# Side-chain replacements in a nanobody designed against XisI

The target is the bacterial protein XisI, and the sequence used here may represent one domain of it. The site is made largely of loops, flanked by helices and short stretches of strand, and includes acidic, polar and hydrophobic side chains.

Target sequence: MEKIVTCYQTCIKRVLSAYQELNTEWSKVELIFDDEHRHYMAYRVGWFKHKRIHFCLVHIDICDDMVIIQANNTEDLIDENLITQGIPSDKICLGLLPPDVRKSVGWANQTG

Starting nanobody (VHH): ELQLVESGGGLVQAGGSLTVSCAASGFTIRNAYMGWSRQAPGKERELVAMIKIRGTITYADTVEGRFTISRDNAKNTLYLQMNSLKPEDTAMYYCVAIAKGRVGFGLRQGPYWGQGTQVTVSG

The predicted pose of the binder on its target:
Amino acid sequence: MEKIVTCYQTCIKRVLSAYQELNTEWSKVELIFDDEHRHYMAYRVGWFKHKRIHFCLVHIDICDDMVIIQANNTEDLIDENLITQGIPSDKICLGLLPPDVRKSVGWANQTG
Amino acid sequence: ELQLVESGGGLVQAGGSLTVSCAASGFTIRNAYMGWSRQAPGKERELVAMIKIRGTITYADTVEGRFTISRDNAKNTLYLQMNSLKPEDTAMYYCVAIAKGRVGFGLRQGPYWGQGTQVTVSG
């Protein structure tokens, strides 16, 4: 369990770190890695004139031995990138459906 | 603008078969996670089947072996073939897409739902 989680953390950080190259004239990408609570995020942050630019590009959690894609607001296939880094496809699931809806298809529940 | 339009629902006898369709517009279904959910009277909505972008399919235990999800990328249409229907399968069937829509200067991935098509299994 713990060695697998450390491997997943490394893979996730590699995938998200690629987004640091996507700075624009008006915004930068900020990475947020919380190993203790197993939250991993990339945000776009900046200003276009007087308009605030602040939104999530990618949010990935680890819950038990599952990798949960909570948000993917990029044009990339994040699950494909995670698989390329070594995370098995059956360990990746989507967090964009209500939990009670998800349990009908046998996806792992989330435990703290 | 993202739209999902279900069709093909109806009344069918127990043991019969029915195919429901979901026509998608405003995005390419090959680039989205597509699925079917259902809601029976007095029950919560449940996911029945899902097909991932790479083609991996999952089914609810209650329908596995009886239902088949498929997609036609050329027609941008999702299907659910339902065989060996039971009265318990009576529900409003909804198409769902986890797809990316434009919002301002960015994208927003979210579940997008259709309006549903009724399937009623008698007997």

All structures and binding outcomes described here are computer predictions, not measurements. Residues are numbered sequentially along each chain, without an antibody numbering scheme. Every replacement is in the binder, and each mutant is built from and compared with the working design, meaning the best design up to that point.

## CDR1 and the hydrophobic patch

The first mutant has asparagine in place of Tyr33, in CDR1, and its predicted affinity is compromised. The tyrosine hydrogen-bonds to target Asp79 and rests against target Leu94. Asparagine is probably too short to do both, although the mutant cannot be placed reliably enough to show this. The starting sequence remains the working design.

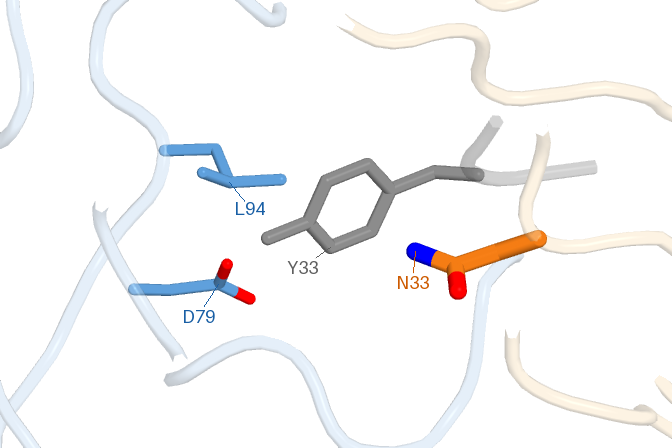
Asparagine in place of Tyr33 near target Asp79 and Leu94, with the old side chain gray, the new one orange and target residues blue. Each close-up shows one of several predicted models, with close polar atoms joined by dashes; the description keeps to bonds found in a majority of the models.

With alanine in place of Val96, at the base of CDR3, predicted binding is far worse. The valine only grazes target Leu97, which does not explain so large a loss, and the mutant gives no dependable complex. Valine may support the base of the loop from within the nanobody, and it is retained.

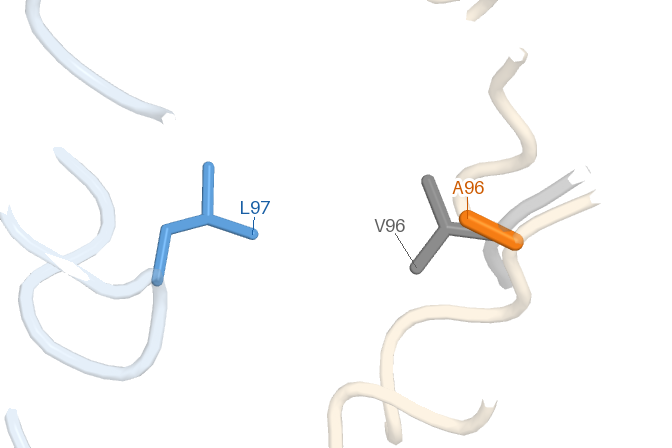
Alanine in place of binder Val96, with target Leu97.

If the binder takes phenylalanine in place of Met50, glutamate in place of Tyr59 and histidine in place of Leu107, binding is expected to go down. In CDR2, Met50 lies against target Leu97 and Trp107, while Tyr59 brushes target Val105. In CDR3, Leu107 covers target Asn73, Thr74 and Glu75. Rigid rings or a charge near hydrophobic surface could fit poorly, but the new arrangement is uncertain and no single replacement can be blamed. None is kept.

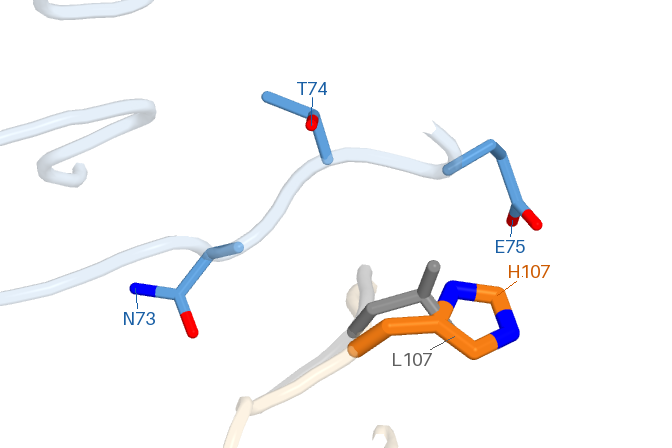
Histidine in place of Leu107, with target Asn73, Thr74 and Glu75.

Predicted affinity for the mutant with leucine in place of both Thr28 and Pro111 is improved. Position 28, in CDR1, has no lasting target contact before or after. In CDR3, Pro111 only skims target Leu96 and Leu97, whereas Leu111 settles against target Pro98. Framework residues Glu44 and Arg45 gain contact with target Asp100 and Val101, respectively, while binder Arg54 loses its salt bridge to target Glu80 and binder Leu107 leaves target Asn73. Better hydrophobic packing is a plausible cause, though the replacements are not separated. Both enter the working design.

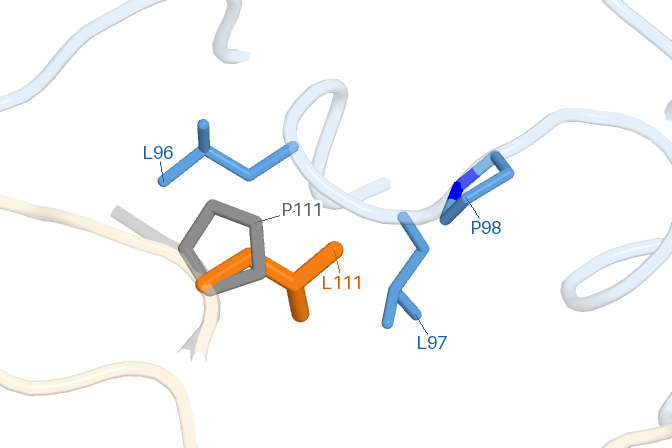
Leucine in place of Pro111, with target Leu96, Leu97 and Pro98.

## CDR3 along the target's polar loop

With threonine in place of Arg108, modelled binding is worse. Either side chain makes only marginal contact with target Asn73, so the contacts do not account for the difference. Arginine, which stays, may suit the acidic surroundings or the shape of CDR3.

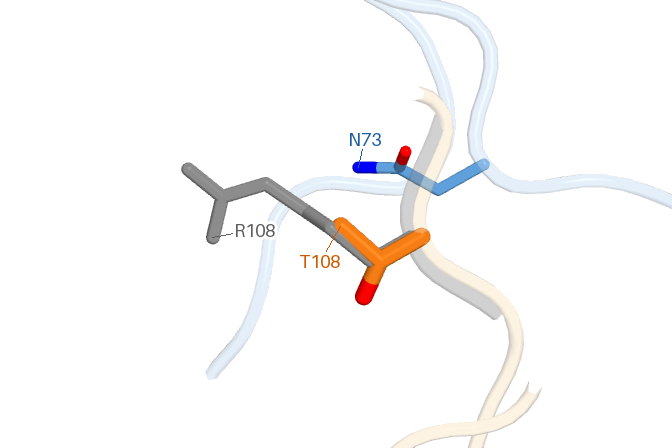
Threonine in place of Arg108, with target Asn73.

If threonine is put in place of Leu107 and histidine in place of Gln109, binding is predicted to fall. Leucine's packing against target Thr74 and Glu75 gives way to glancing contacts with Asn73 and Glu75. Histidine preserves the hydrogen bond to the target's Asn72 backbone, but loses the contact with its Leu96 and the backbone hydrogen bond to its Asn73.

Although binder Glu46 now meets target Ser104, other CDR3 links disappear: Lys100 to the target's Asp76 backbone, Arg102 to its Glu75 and Phe105 to its Phe48. This suggests a general loosening of the loop, and the pair is discarded.

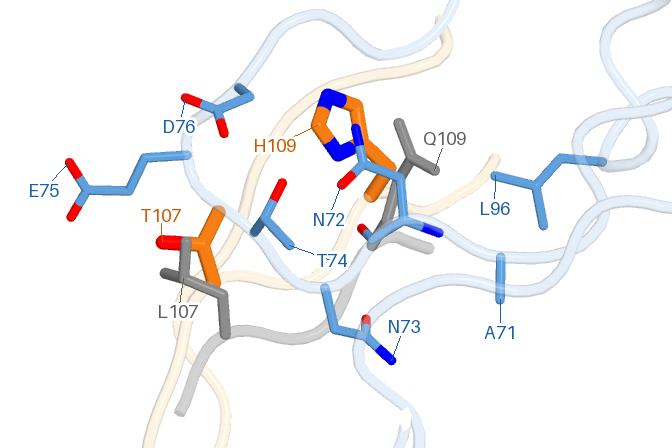
Threonine in place of Leu107 and histidine in place of Gln109, with target Ala71 through Asp76 and Leu96.

Predicted affinity for serine in place of Leu107, combined with isoleucine in place of Leu111, is compromised. The small serine gives up target Thr74 and Glu75 and scarcely reaches Asn73. Ile111 lies against target Leu96 and Leu97, leaving Pro98 to binder Trp113. The same links from binder Lys100, Arg102 and Phe105 are lost again, which hints that Leu107 helps hold CDR3 in position. The working design is unchanged.

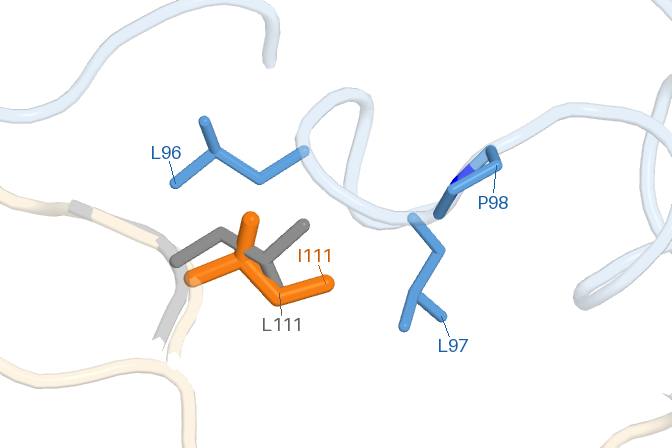
Isoleucine in place of Leu111, with target Leu96, Leu97 and Pro98.

With leucine in place of Phe105, glycine in place of Arg108 and phenylalanine in place of Leu111, computed binding is far worse. Beforehand, Phe105 sits against target Phe48, Lys51 and Ile53, Arg108 grazes target Asn73, and Leu111 meets target Pro98. No trustworthy complex emerges afterwards. Added loop flexibility and altered bulk are both possible causes, and all three replacements are dropped.

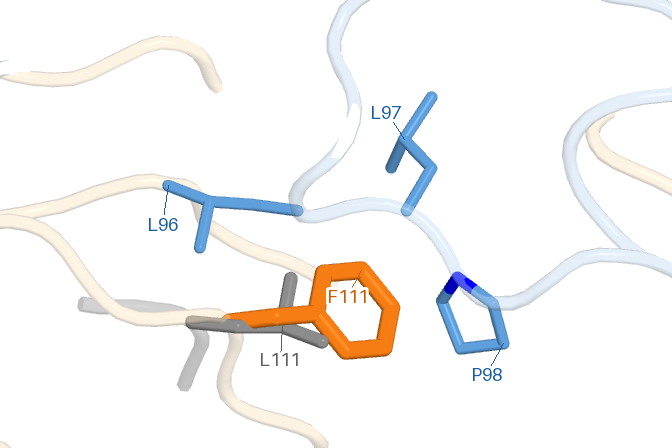
Phenylalanine in place of Leu111, with target Leu96, Leu97 and Pro98.

If the binder carries glutamate in place of Gln109, binding is predicted to go up. Glutamate has nearly the shape of glutamine, and the residue keeps its hydrogen bonds with target Asn72 and Asn73 and its packing against Asn72 and Leu96. The visible gain lies elsewhere, in a salt bridge from binder Lys52 to target Asp79, so the benefit may be indirect. Glu109 joins the working design.

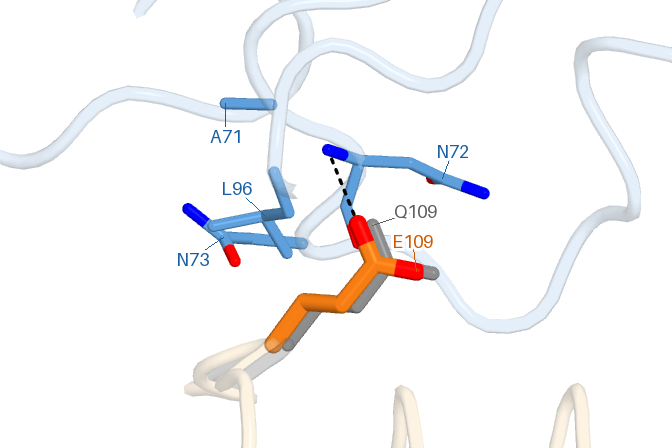
Glutamate in place of Gln109, with target Ala71, Asn72, Asn73 and Leu96.

Modelled affinity for glutamine in place of Lys100 is severely compromised. The lysine donates hydrogen bonds to the backbone of target Thr74 and Asp76. A shorter, neutral amide probably cannot substitute for an ammonium group held between backbone carbonyls in an acidic loop. The mutant has no well-defined binding position, and lysine is retained.

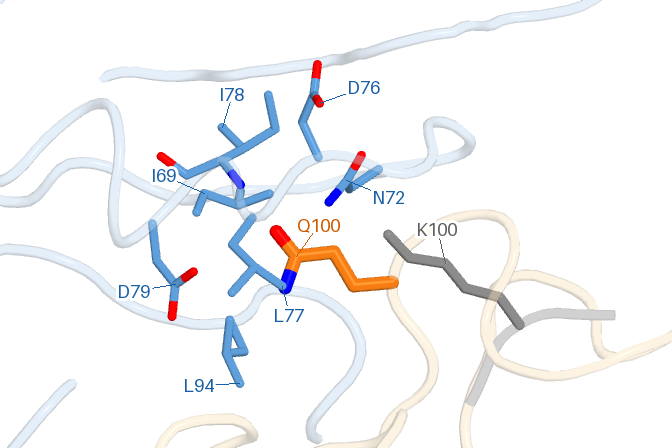
Glutamine in place of Lys100, laid onto the earlier design's pose, with target residues including Asn72, Asp76 and Asp79.

## CDR2 and the CDR3 flanks

With asparagine in place of Lys52 and valine in place of Leu111, predicted binding is worse. Asn52, in CDR2, loses the salt bridge to target Asp79, and the shorter Val111 exchanges target Pro98 for faint contact with Leu96 and Leu97. Framework Glu44 and Leu47 also release target Asp100 and Val101. Binder Arg54 regains its salt bridge to target Glu80, and binder Thr58 and Ala60 reach target Trp107, but these gains apparently do not compensate. Neither replacement is kept.

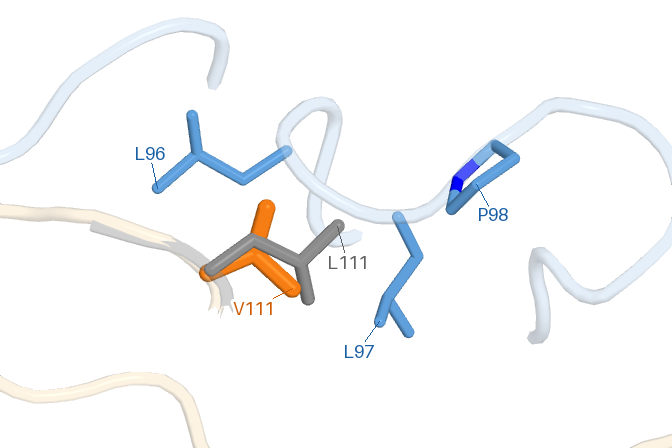
Valine in place of Leu111, with target Leu96, Leu97 and Pro98.

If glycine is put in place of Arg54, leucine in place of Phe105 and tyrosine in place of Leu107, binding is expected to drop sharply. Arg54 lies along target Leu77 and Glu80, whereas glycine hardly reaches Glu80. Leu105 retains none of the phenylalanine's steady contacts, and Tyr107 trades target Thr74 and Glu75 for a light touch on Asn73. Packing thins in both CDR2 and CDR3, so the loss cannot be assigned to one position. The mutant is set aside.

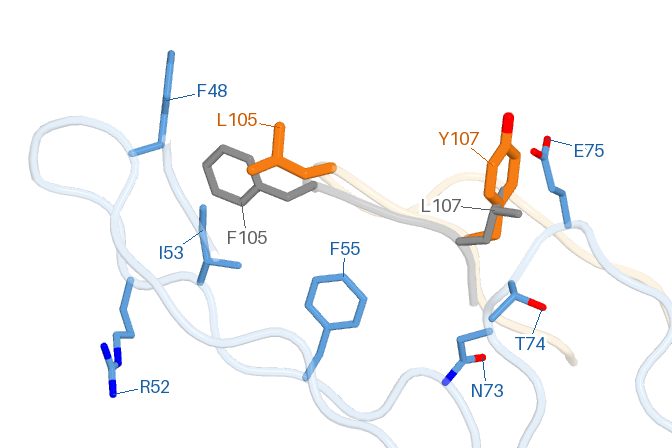
Leucine in place of Phe105 and tyrosine in place of Leu107, with target residues including Phe48, Ile53, Asn73 and Glu75.

Predicted affinity for proline in place of binder Ile53 is improved. Both residues rest against target Leu77, and the only other change is a lost hydrogen bond from binder Glu109 to the target's Asn72 backbone. The contacts therefore do not explain the gain. Proline may stiffen CDR2 in a suitable shape while preserving the nonpolar contact, and it is carried forward.

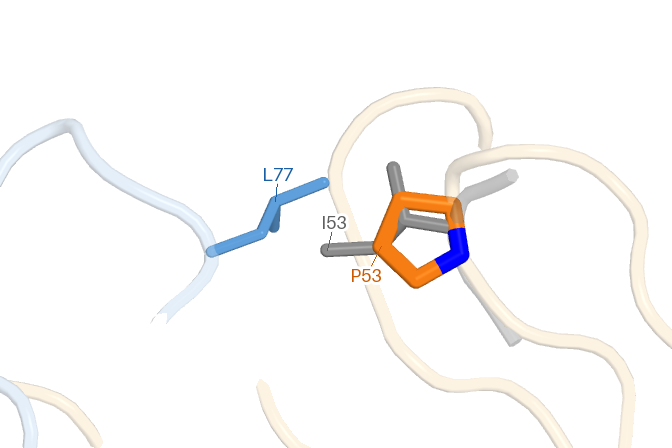
Proline in place of binder Ile53, with target Leu77.

With arginine in place of Gly101, serine in place of Phe105 and histidine in place of Gly106, modelled binding is better. Position 101 has no persistent target contact in either form, and Ser105 gives up target Phe48, Lys51 and Ile53. His106 lies against target Phe55, which glycine only brushes, and binder Arg102 forms a salt bridge with target Glu75. The aromatic contacts at position 105 thus appear dispensable in this setting. All three replacements enter the working design, without any one being singled out as the cause.

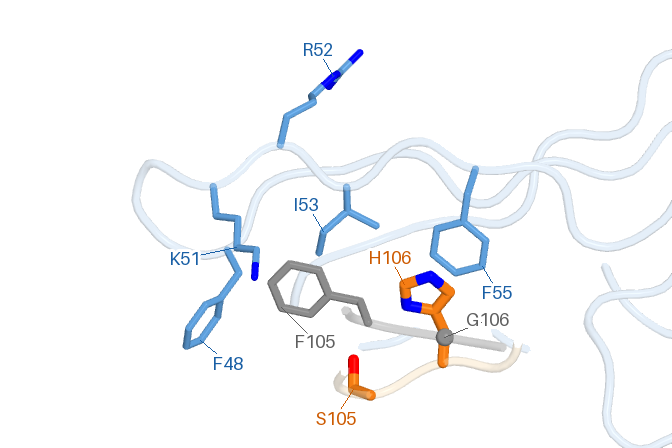
Serine in place of Phe105 and histidine in place of Gly106, with target residues including Phe48, Lys51, Ile53 and Phe55.

If the binder takes threonine in place of Pro53, phenylalanine in place of Arg54 and lysine in place of Glu109, binding is predicted to fall steeply. In the working design, Pro53 and Arg54 cover target Leu77, Arg54 pairs with target Glu80, and Glu109 lies against target Asn72 and Leu96. The mutant cannot be positioned with confidence. It removes a backbone restraint and a salt-bridging group and reverses a charge, any of which could matter. It is not carried forward.

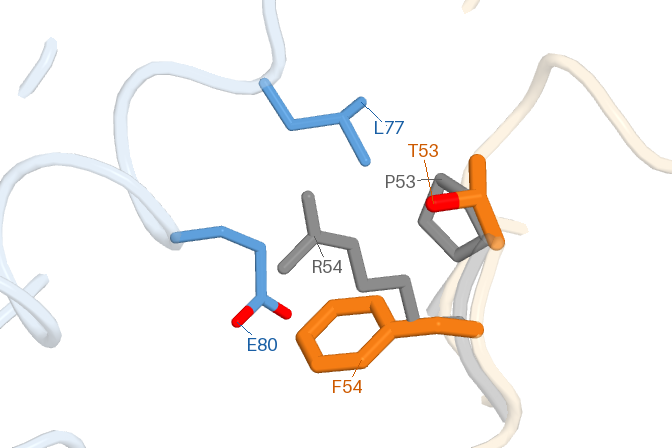
Threonine in place of Pro53 and phenylalanine in place of Arg54, laid onto the earlier design's pose, with target Leu77 and Glu80.

Computed affinity for glycine in place of His106 is essentially unaltered. This reversion removes the contact with target Phe55, while binder Tyr33 gains target Leu77 and binder Ala60 loses target Ser104. The histidine's packing seems to add little, so the earlier gain more likely comes from Arg101, Ser105 or both. The working design keeps His106.

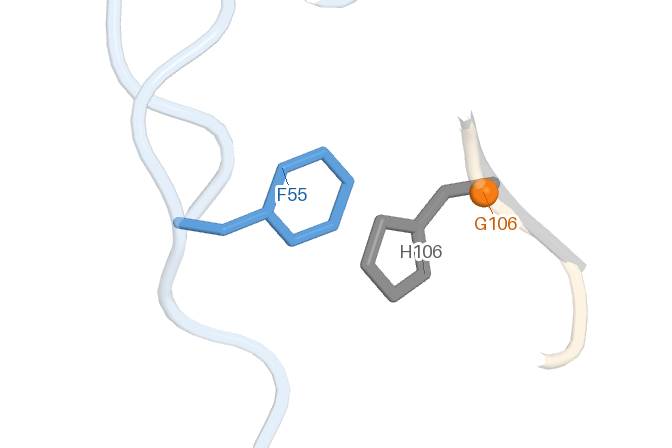
Glycine in place of His106, with target Phe55.

## CDR1 opposite target Asp79

With leucine in place of Tyr33, predicted binding is worse. Leucine cannot hydrogen-bond to target Asp79 and only skims target Leu94. Binder Met50 and Glu109 recover contacts with target Trp107 and Asn72, but the framework loses contacts with target Val101 and Ser104. Hydrophobic character alone appears insufficient here, and tyrosine stays.

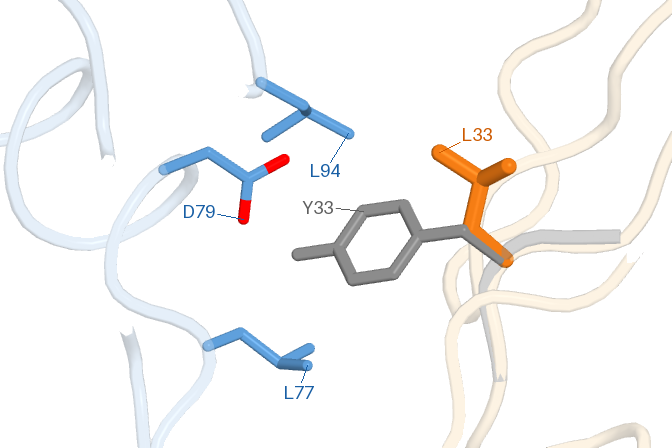
Leucine in place of Tyr33, with target Leu77, Asp79 and Leu94.

If arginine is put in place of Tyr33, binding is expected to go down greatly. This is despite a salt bridge to target Asp79, continued contact with target Leu94 and a new salt bridge from binder Lys52 to target Glu80. Meanwhile, binder Leu47 loses its backbone hydrogen bond with target Val101, and binder Arg54 and Ile98 lose packing against target Glu80 and Leu94. The tyrosine ring may seat the surrounding interface in a way that a flexible charged chain cannot. Arginine is not adopted.

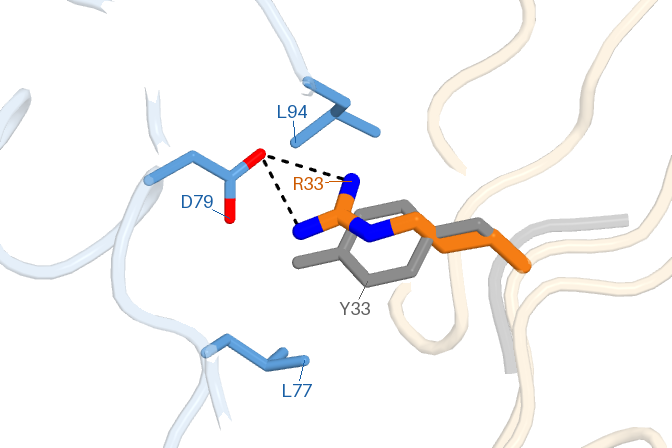
Arginine in place of Tyr33, with target Leu77, Asp79 and Leu94.

## The interface as a whole

The best design overall carries Leu28, Pro53, Arg101, Ser105, His106, Glu109 and Leu111. It is predicted to bind far better than the starting nanobody, and its interface is modelled with confidence.

Final sequence: ELQLVESGGGLVQAGGSLTVSCAASGFLIRNAYMGWSRQAPGKERELVAMIKPRGTITYADTVEGRFTISRDNAKNTLYLQMNSLKPEDTAMYYCVAIAKRRVGSHLREGLYWGQGTQVTVSG

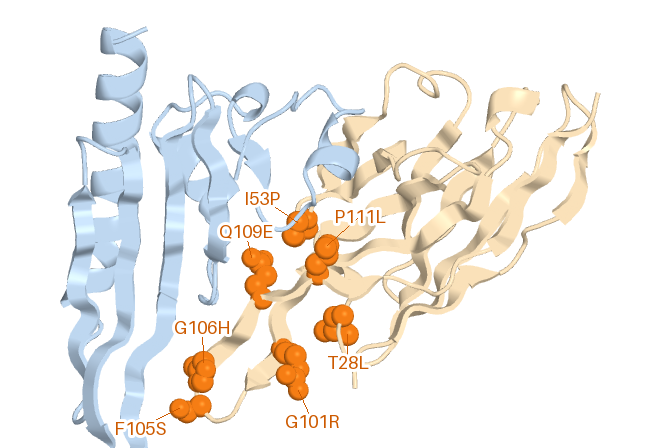
The final complex, with the target pale blue, the binder pale orange and side chains that differ from the start as orange spheres.

Along the target's acidic stretch, the predictions favor well-placed positive charges on the binder: Lys100 at the backbone of target Thr74 and Asp76, and Arg102, Lys52 and Arg54 opposite target Glu75, Asp79 and Glu80, respectively. Of these, only Lys100 is tested alone. Charge is not a general remedy, since glutamate outperforms glutamine at binder position 109, and position 33 favors tyrosine, with its ring and hydroxyl, over arginine, leucine or asparagine.

On the nonpolar surface, the favored design sets binder Ile98 and Met50 against the target's Leu94, Leu96 and Leu97 patch, and framework Arg45, Leu47 and Trp113 around target Val101. The predictions prefer proline at binder position 53, beside target Leu77. They also lean toward leucine at binder positions 107 and 111, beside target Glu75 and Pro98, although that evidence comes from combined replacements. Rings at binder positions 105 and 106 appear optional.

The changes that the predictions most clearly disfavor are a neutral amide at Lys100, the loss of Tyr33, and smaller side chains at Val96 or Arg108, two binder residues that appear to matter despite having little contact with the target.